Side-chain swaps in a minibinder against a DUF1840 domain-containing protein

The target was a DUF1840 domain-containing protein.

Target sequence: MITFKSKAAQDLDVLKDFAVYVLGLVGKQLGERGVITSDELDGAIAKLEDAVSQAKQARAEHAGHFHEDEPDHAHHEVPPSLAQRVAPFLTMLREAKAQNADIHWGF

Starting binder sequence: MSREARKMLSSAEFLLRRGRKARGDSLQIIGFDFLFDMIFYLKRSDFSEETKRRLEELMKKAAAASLEELYDSFMELFEELMKVIREAES

A model of the two together, with the target as the first chain:
């Protein structure tokens, strides 16, 4: 478990593998400890929003037309989207930006 | 072929198709998203626990791969997936 912390937001607990990925999307490495400074938040938000947009576009390309042509498709469980997976972290970034606060972990 | 196996195979084929066109941060982003899907379907599949363990290891390896190794990791996953699907159907 990795806990992201900010004075501007509630703590966010995530699995280590997810922390590595989401930090990679915003250009950070997990390390033993680290920080996204308030000055870096706009860039991090933009990178994460871009990743969500790219995944959504790739999903549309992959889905093609077959998923919607199968009558039983609507009755099957589907995995969460990237947007859904990253929403808590994106919210934390936005909350930190609103207060010009850092996000940190590992301290 | 089960629904879960079709979904996993379709995702793996898409990743290879995209990787032939472009390799970089875009492929890594899309790779992580699609590999998460494949793990979702693998856990719901009727493969043996040993097969699930092997495939999940390859999926996690691909998710953590460097940009230089990313495409090869997708190919390795695809080849193993095809092998286990063929074995289940024989």
């Amino acid at each position: 478990m990795i806990t992201f912390k900010s004075k501007a937001a509630q703590d966010l607990d995530v699995l280590k593998d997810f922390a590595v990925y989401v930090l990679g999307l915003v250009g950070k490495q997990l390390g033993e400890r680290g920080v996204i400074t308030s000055d870096e938040l706009d860039g991090a938000i933009a990178k994460l929003e871009d990743a969500v947009s790219q995944a959504k576009q790739a999903r549309a390309e992959h889905a093609g037309h077959f998923h919607e042509d199968e009558p039983d498709h609507a009755h099957h469980e589907v995995p969460p989207s990237l947007a859904q997976r990253v929403a808590p972290f994106l919210t934390m970034l936005r909350e930190a930006k609103a207060q010009n606060a850092d996000i940190h972990w590992g301290f | 072929m089960s629904r879960e196996a079709r979904k996993m195979l379709s995702s793996a084929e898409f990743l290879l198709r995209r990787g032939r066109k472009a390799r970089g941060d875009s492929l890594q982003i899309i790779g992580f998203d699609f590999l998460f899907d494949m793990i979702f379907y693998l856990k719901r599949s009727d493969f043996s626990e040993e097969t699930k363990r092997r495939l999940e290891e390859l999926m996690k390896k691909a998710a953590a791969a460097s940009l230089e190794e990313l495409y090869d990791s997708f190919m390795e996953l695809f080849e193993e997936l095809m092998k286990v699907i063929r074995e289940a159907e024989s």

Every structure and every effect on binding described here was computed rather than measured.

The first mutant carried Ile30Val+Phe40Tyr, and its predicted affinity roughly matched that of the template (the best design so far, here the starting binder). Both swaps lay in binder helix 2. Val30 still packed against target Ala58, and Tyr40 kept target Val78 and Pro79 but lost Glu77. These conservative swaps apparently preserved enough nonpolar contact, but neither was kept.

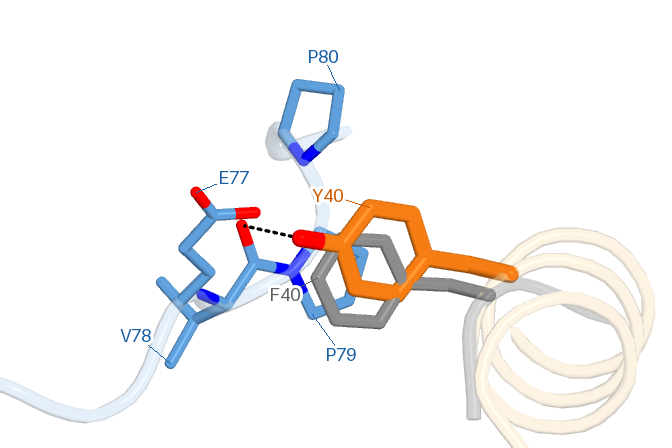
Phe40Tyr beside target Glu77, Val78 and Pro79, with the old side chain gray, the new one orange and target residues blue. Dashes in these pictures mark polar contacts in a single prediction; a bond that most other predictions lack is treated as absent in the text.

Predicted binding with Ile29Val+Phe40Leu worsened sharply. In the template, Ile29 of helix 2 lay against target Leu25, Ala51 and Gln54, while Phe40 covered the target loop from Glu77 to Pro79. The mutant could not be placed reliably, so its contacts were unknown; shrinking both side chains may have loosened two separate patches.

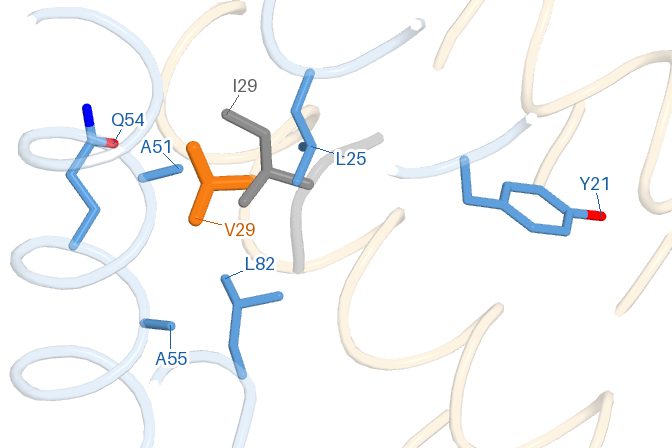
Ile29Val near target Tyr21, Leu25, Ala51 and Gln54.

Following Phe34Gln+Phe40Thr, modelled binding was greatly reduced. Phe34, in helix 2, had rested on Ala58, Arg59 and His62 of a target helix. Again no dependable arrangement emerged. Smaller polar side chains were probably poor substitutes for two broad aromatic surfaces.

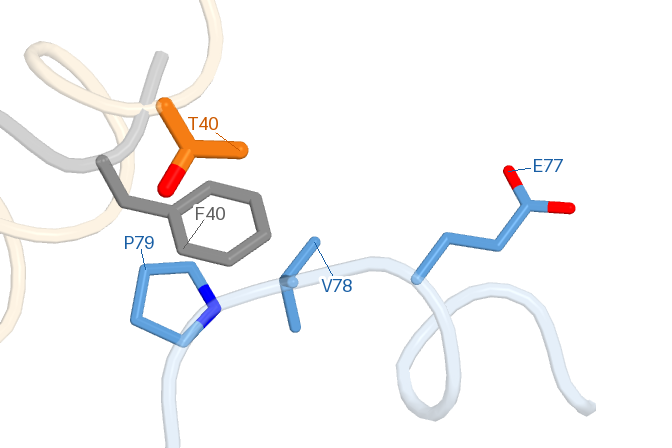
Phe40Thr beside target Glu77, Val78 and Pro79.

Asp37Thr+Ile39Arg, placed in helix 2 of the template, appeared favorable to predicted binding. Thr37 kept target Pro79 but gave up the aspartate's salt bridges to target Arg59 and Arg85, while binder Phe32 gained packing on Arg85 and binder Phe36 on Pro79. Position 39 made no consistent contact before or after. The added packing may have outweighed the lost charge pairs, although neither swap was tested alone. Both entered the template.

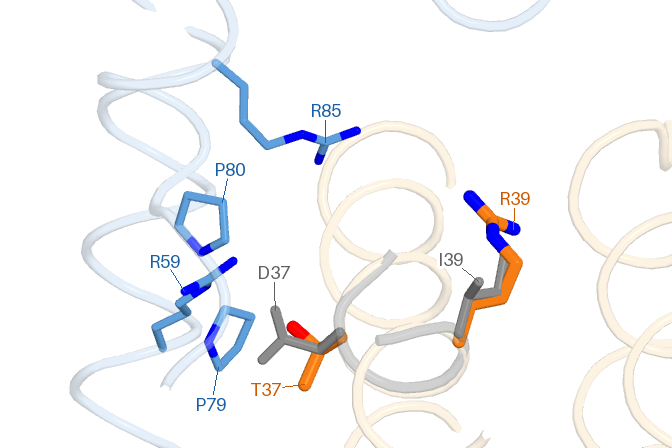
Asp37Thr+Ile39Arg with target Arg59, Pro79 and Arg85.

With Lys7Glu+Thr37Asp, computed affinity was lowered relative to the new template. Lys7, in helix 1, had grazed target Glu70, whereas Glu7 made no lasting contact. Asp37 recovered its salt bridge to target Arg59. Repulsion between the glutamates, or the cost of stripping water from the aspartate, could have offset that gain.

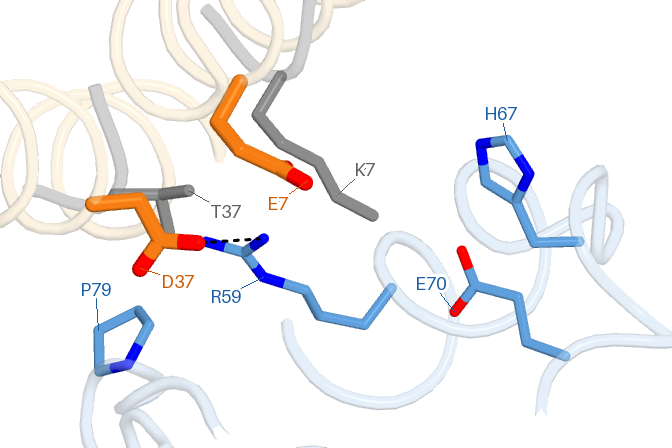
Lys7Glu+Thr37Asp with target Arg59, Glu70 and Pro79.

In the modelled complex, the Arg3Tyr+Phe34Gly mutant bound far less favorably than the template. Tyr3, in helix 1, retained target His76 and added Glu70. Gly34 lost all of the ring's packing on target Ala58, Arg59 and His62, and salt bridges to target Glu61 and Arg85 disappeared elsewhere. Glycine, which leaves a gap and destabilizes helices, seemed the likelier cause.

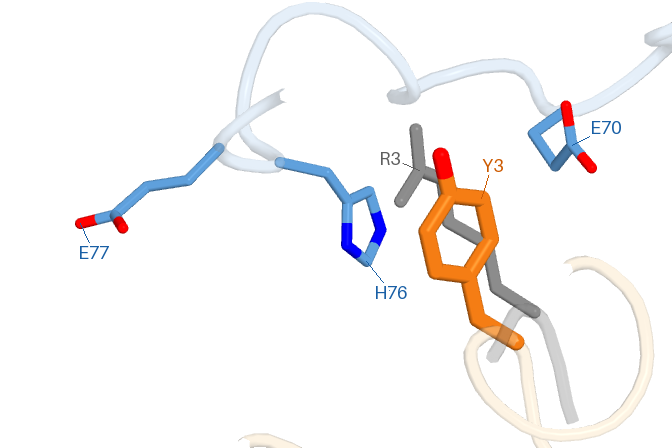
Arg3Tyr near target Glu70, His76 and Glu77.

The next mutant carried Ile30Val+Tyr41Leu, and its predicted affinity fell steeply. Val30 kept target Ala58 and added Gln54, but Leu41 in helix 2 lost the tyrosine's contact with target Pro79. Binder Phe36 also left that proline. Aromatic rings stack well on proline, and Ile30Val had been tolerated in another pairing, so suspicion fell mainly on position 41.

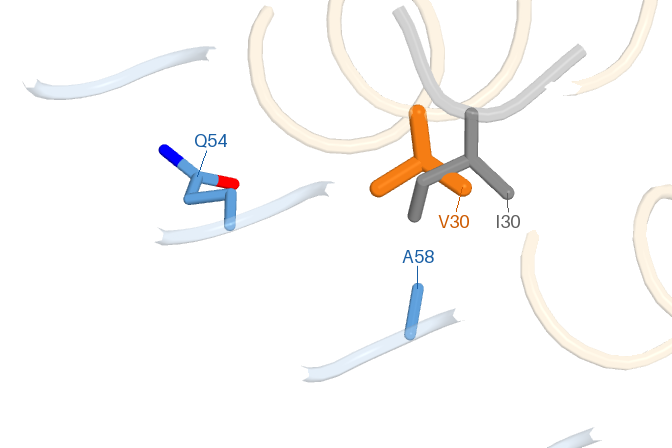
Ile30Val beside target Gln54 and Ala58.

Predicted binding with Phe32Trp+Phe36Gln held about level, and the template was retained. In helix 2, Trp32 kept target Tyr21, Leu82 and Arg85 and also reached Phe18. Gln36 stayed against target Arg85 but lost Pro79 and Pro80. The larger ring may have compensated, or glutamine may have been long enough to supply the packing that mattered.

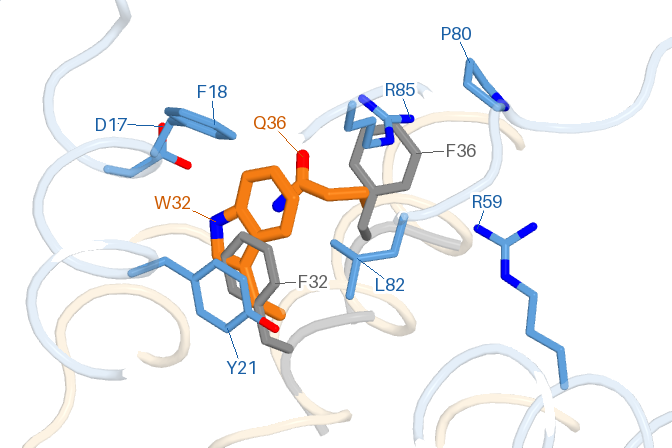
Phe32Trp+Phe36Gln among target Phe18, Tyr21, Pro80, Leu82 and Arg85.

Following Ser10Leu+Phe36Ala, computed binding was much reduced. Ser10, in helix 1, had hydrogen-bonded to target His62, whereas Leu10 leaned on target Phe66 instead. Ala36 lost both target prolines and only brushed Arg85. The new hydrophobic contact apparently could not make up for removing a hydroxyl and a ring together.

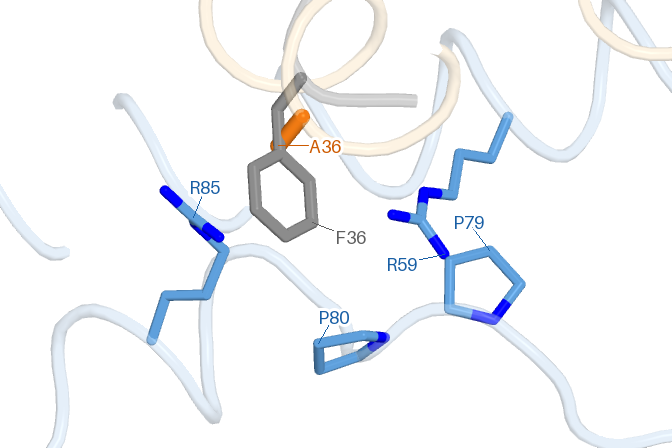
Phe36Ala near target Pro79, Pro80 and Arg85.

Phe14Asn+Ile30Val appeared strongly unfavorable to predicted binding. Phe14, in helix 1, had spanned target Ala58, Glu61 and His62, but Asn14 reached only His62. Val30 stayed on target Ala58, while the unchanged binder Phe34 lost its packing on the same target helix. This suggested that the two phenylalanines formed one patch, with Phe14 helping to seat Phe34.

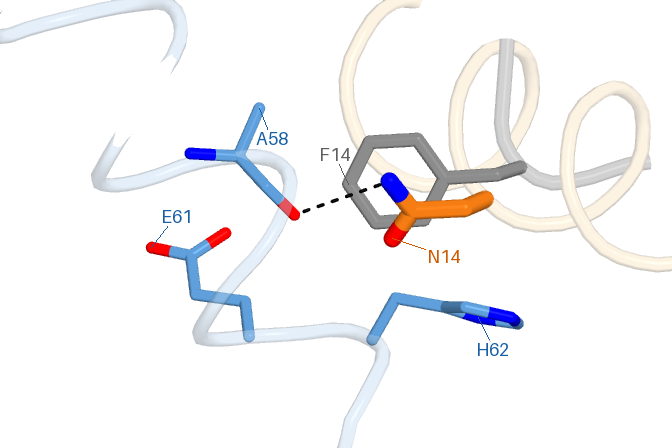
Phe14Asn beside target Ala58, Glu61 and His62.

With Phe32Ile+Phe36Asp, expected affinity was lowered considerably. Ile32 kept only target Tyr21. Asp36 traded the ring's packing for a salt bridge to target Arg85, and binder Asp33 lost its own bridge to that arginine. In effect, one charge pair replaced another while nonpolar contact shrank, which plausibly explained the decline.

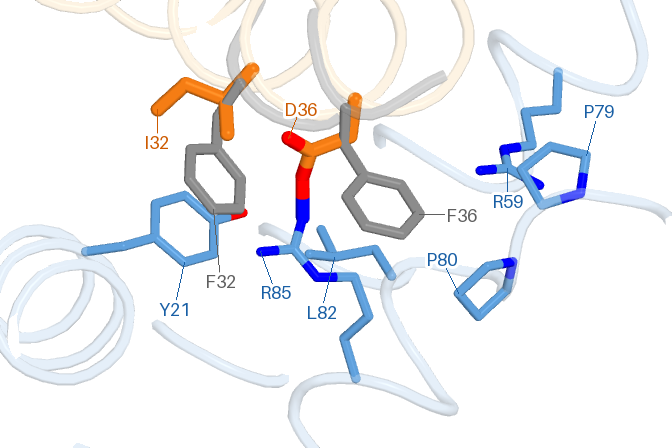
Phe32Ile+Phe36Asp among target Tyr21, Pro79, Pro80, Leu82 and Arg85.

In the modelled complex, the Ile29Tyr+Phe34Trp mutant bound much less favorably than the template. Both new side chains packed on the same target residues as before, so their own contacts did not explain the result. Elsewhere, binder Phe32 lost target Arg85 and binder Thr37 lost target Pro79, hinting that the extra bulk had shifted helix 2.

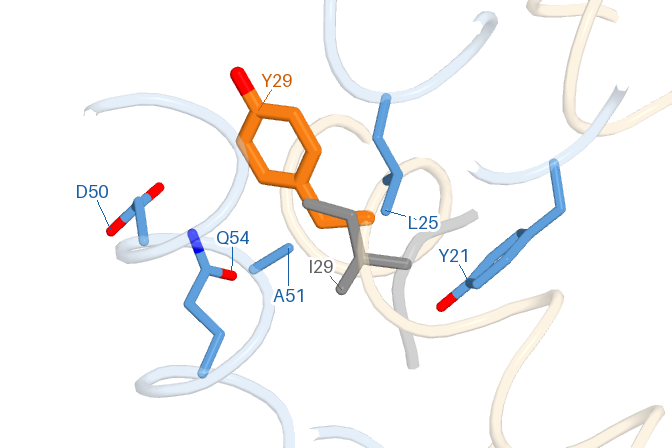
Ile29Tyr near target Leu25, Ala51 and Gln54.

Another mutant carried Arg3Asn+Phe36Asp, and its predicted affinity decreased markedly. The shorter Asn3 scarcely reached target His76, on which Arg3 had packed. Asp36 lay against target Arg85 and formed a salt bridge with it, but lost Pro79 and Pro80. Both mutants containing Asp36 thus fared badly, suggesting that complementary charge was not enough here.

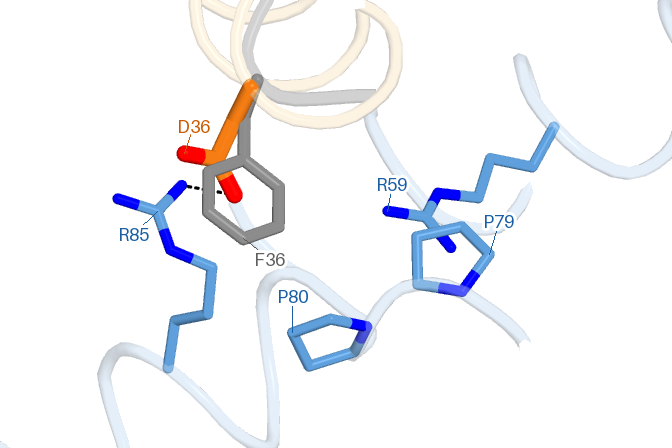
Phe36Asp beside target Pro79, Pro80 and Arg85.

Computed binding with Ile29Trp+Phe32Leu worsened greatly. Trp29 kept target Leu25 and Ala51 but lost Gln54, which also lost its hydrogen bond to binder Ser26. Leu32 retained only target Tyr21. A bulky ring at position 29 may have disturbed the fit around Gln54, although the smaller residue at 32 could have contributed.

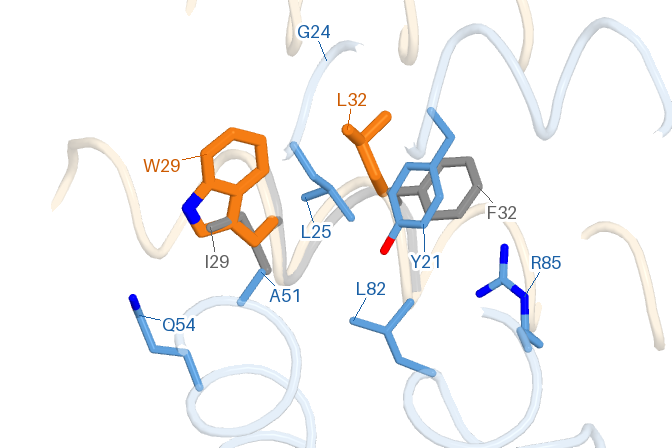
Ile29Trp+Phe32Leu among target Tyr21, Leu25, Ala51, Gln54 and Arg85.

Following Arg3Tyr+Phe32Lys, predicted binding was enhanced. Tyr3 packed on His73 as well as His76 in the target loop, and binder Ser10 gained target Phe66. Lys32 kept target Tyr21 but lost Leu82 and Arg85. Aromatic packing against the histidines offered a plausible explanation, though the swaps were not separated. The result also supported blaming Gly34 for the earlier decline with Tyr3. Both swaps entered the template.

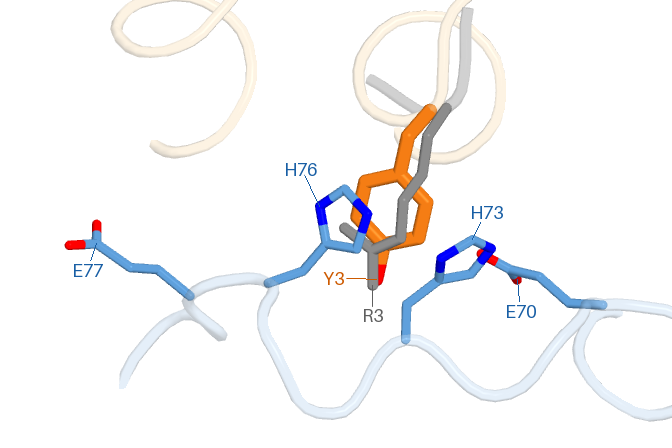
Arg3Tyr near target Glu70, His73 and His76.

Asp33Ala+Phe34Tyr, placed in this template, appeared highly unfavorable to modelled binding. Asp33, in helix 2, had packed on target Ala55 and paired with Arg59, whereas Ala33 merely grazed target Tyr21 and Arg85. Tyr34 gained a hydrogen bond to target His62 but lost Ala58. The missing salt bridge, a ring displaced by its new hydroxyl, or both could have been responsible.

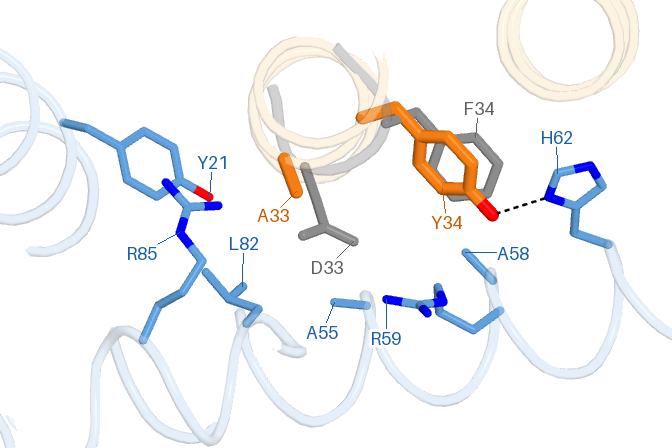
Asp33Ala+Phe34Tyr with target Ala55, Ala58, Arg59 and His62.

The best design overall carried Arg3Tyr+Phe32Lys+Asp37Thr+Ile39Arg. It was predicted to bind far better than the starting binder, with a confidently modelled interface.

Final binder sequence: MSYEARKMLSSAEFLLRRGRKARGDSLQIIGKDFLFTMRFYLKRSDFSEETKRRLEELMKKAAAASLEELYDSFMELFEELMKVIREAES

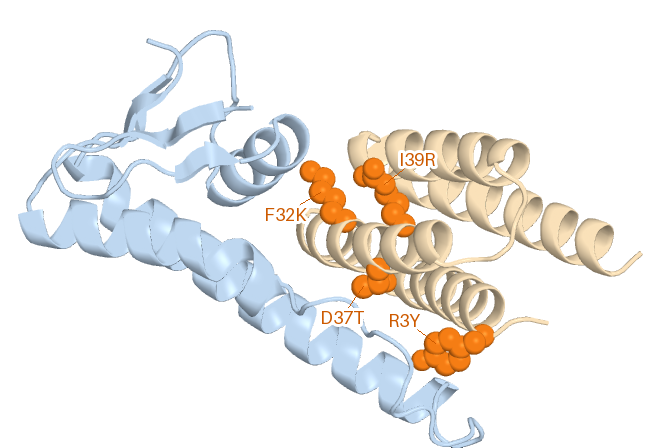
The final complex, with the target pale blue, the binder pale orange and side chains that differ from the start as orange spheres.

Because every mutant combined two swaps, preferences at single positions remained inferences. The predictions favored binder phenylalanines at 14 and 34 against the target helix around Ala58 and His62, flanked by binder Ile29 on target Ala51 and Gln54, binder Asp33 paired with target Arg59, and binder Ser10 bonded to target His62. Along the target loop from His73 to Pro80, they favored aromatic binder residues at 3, 36, 40 and 41, with a small neutral threonine at 37. Binder position 32 accommodated phenylalanine, tryptophan or lysine against target Tyr21, and glutamine at 36 was tolerated alongside Trp32. They disfavored designs that resized Ile29, altered Phe34, removed the ring at 14, 40 or 41, or placed isoleucine or leucine at 32, alanine at 33 or 36, or aspartate at 36 or 37, even where a salt bridge formed.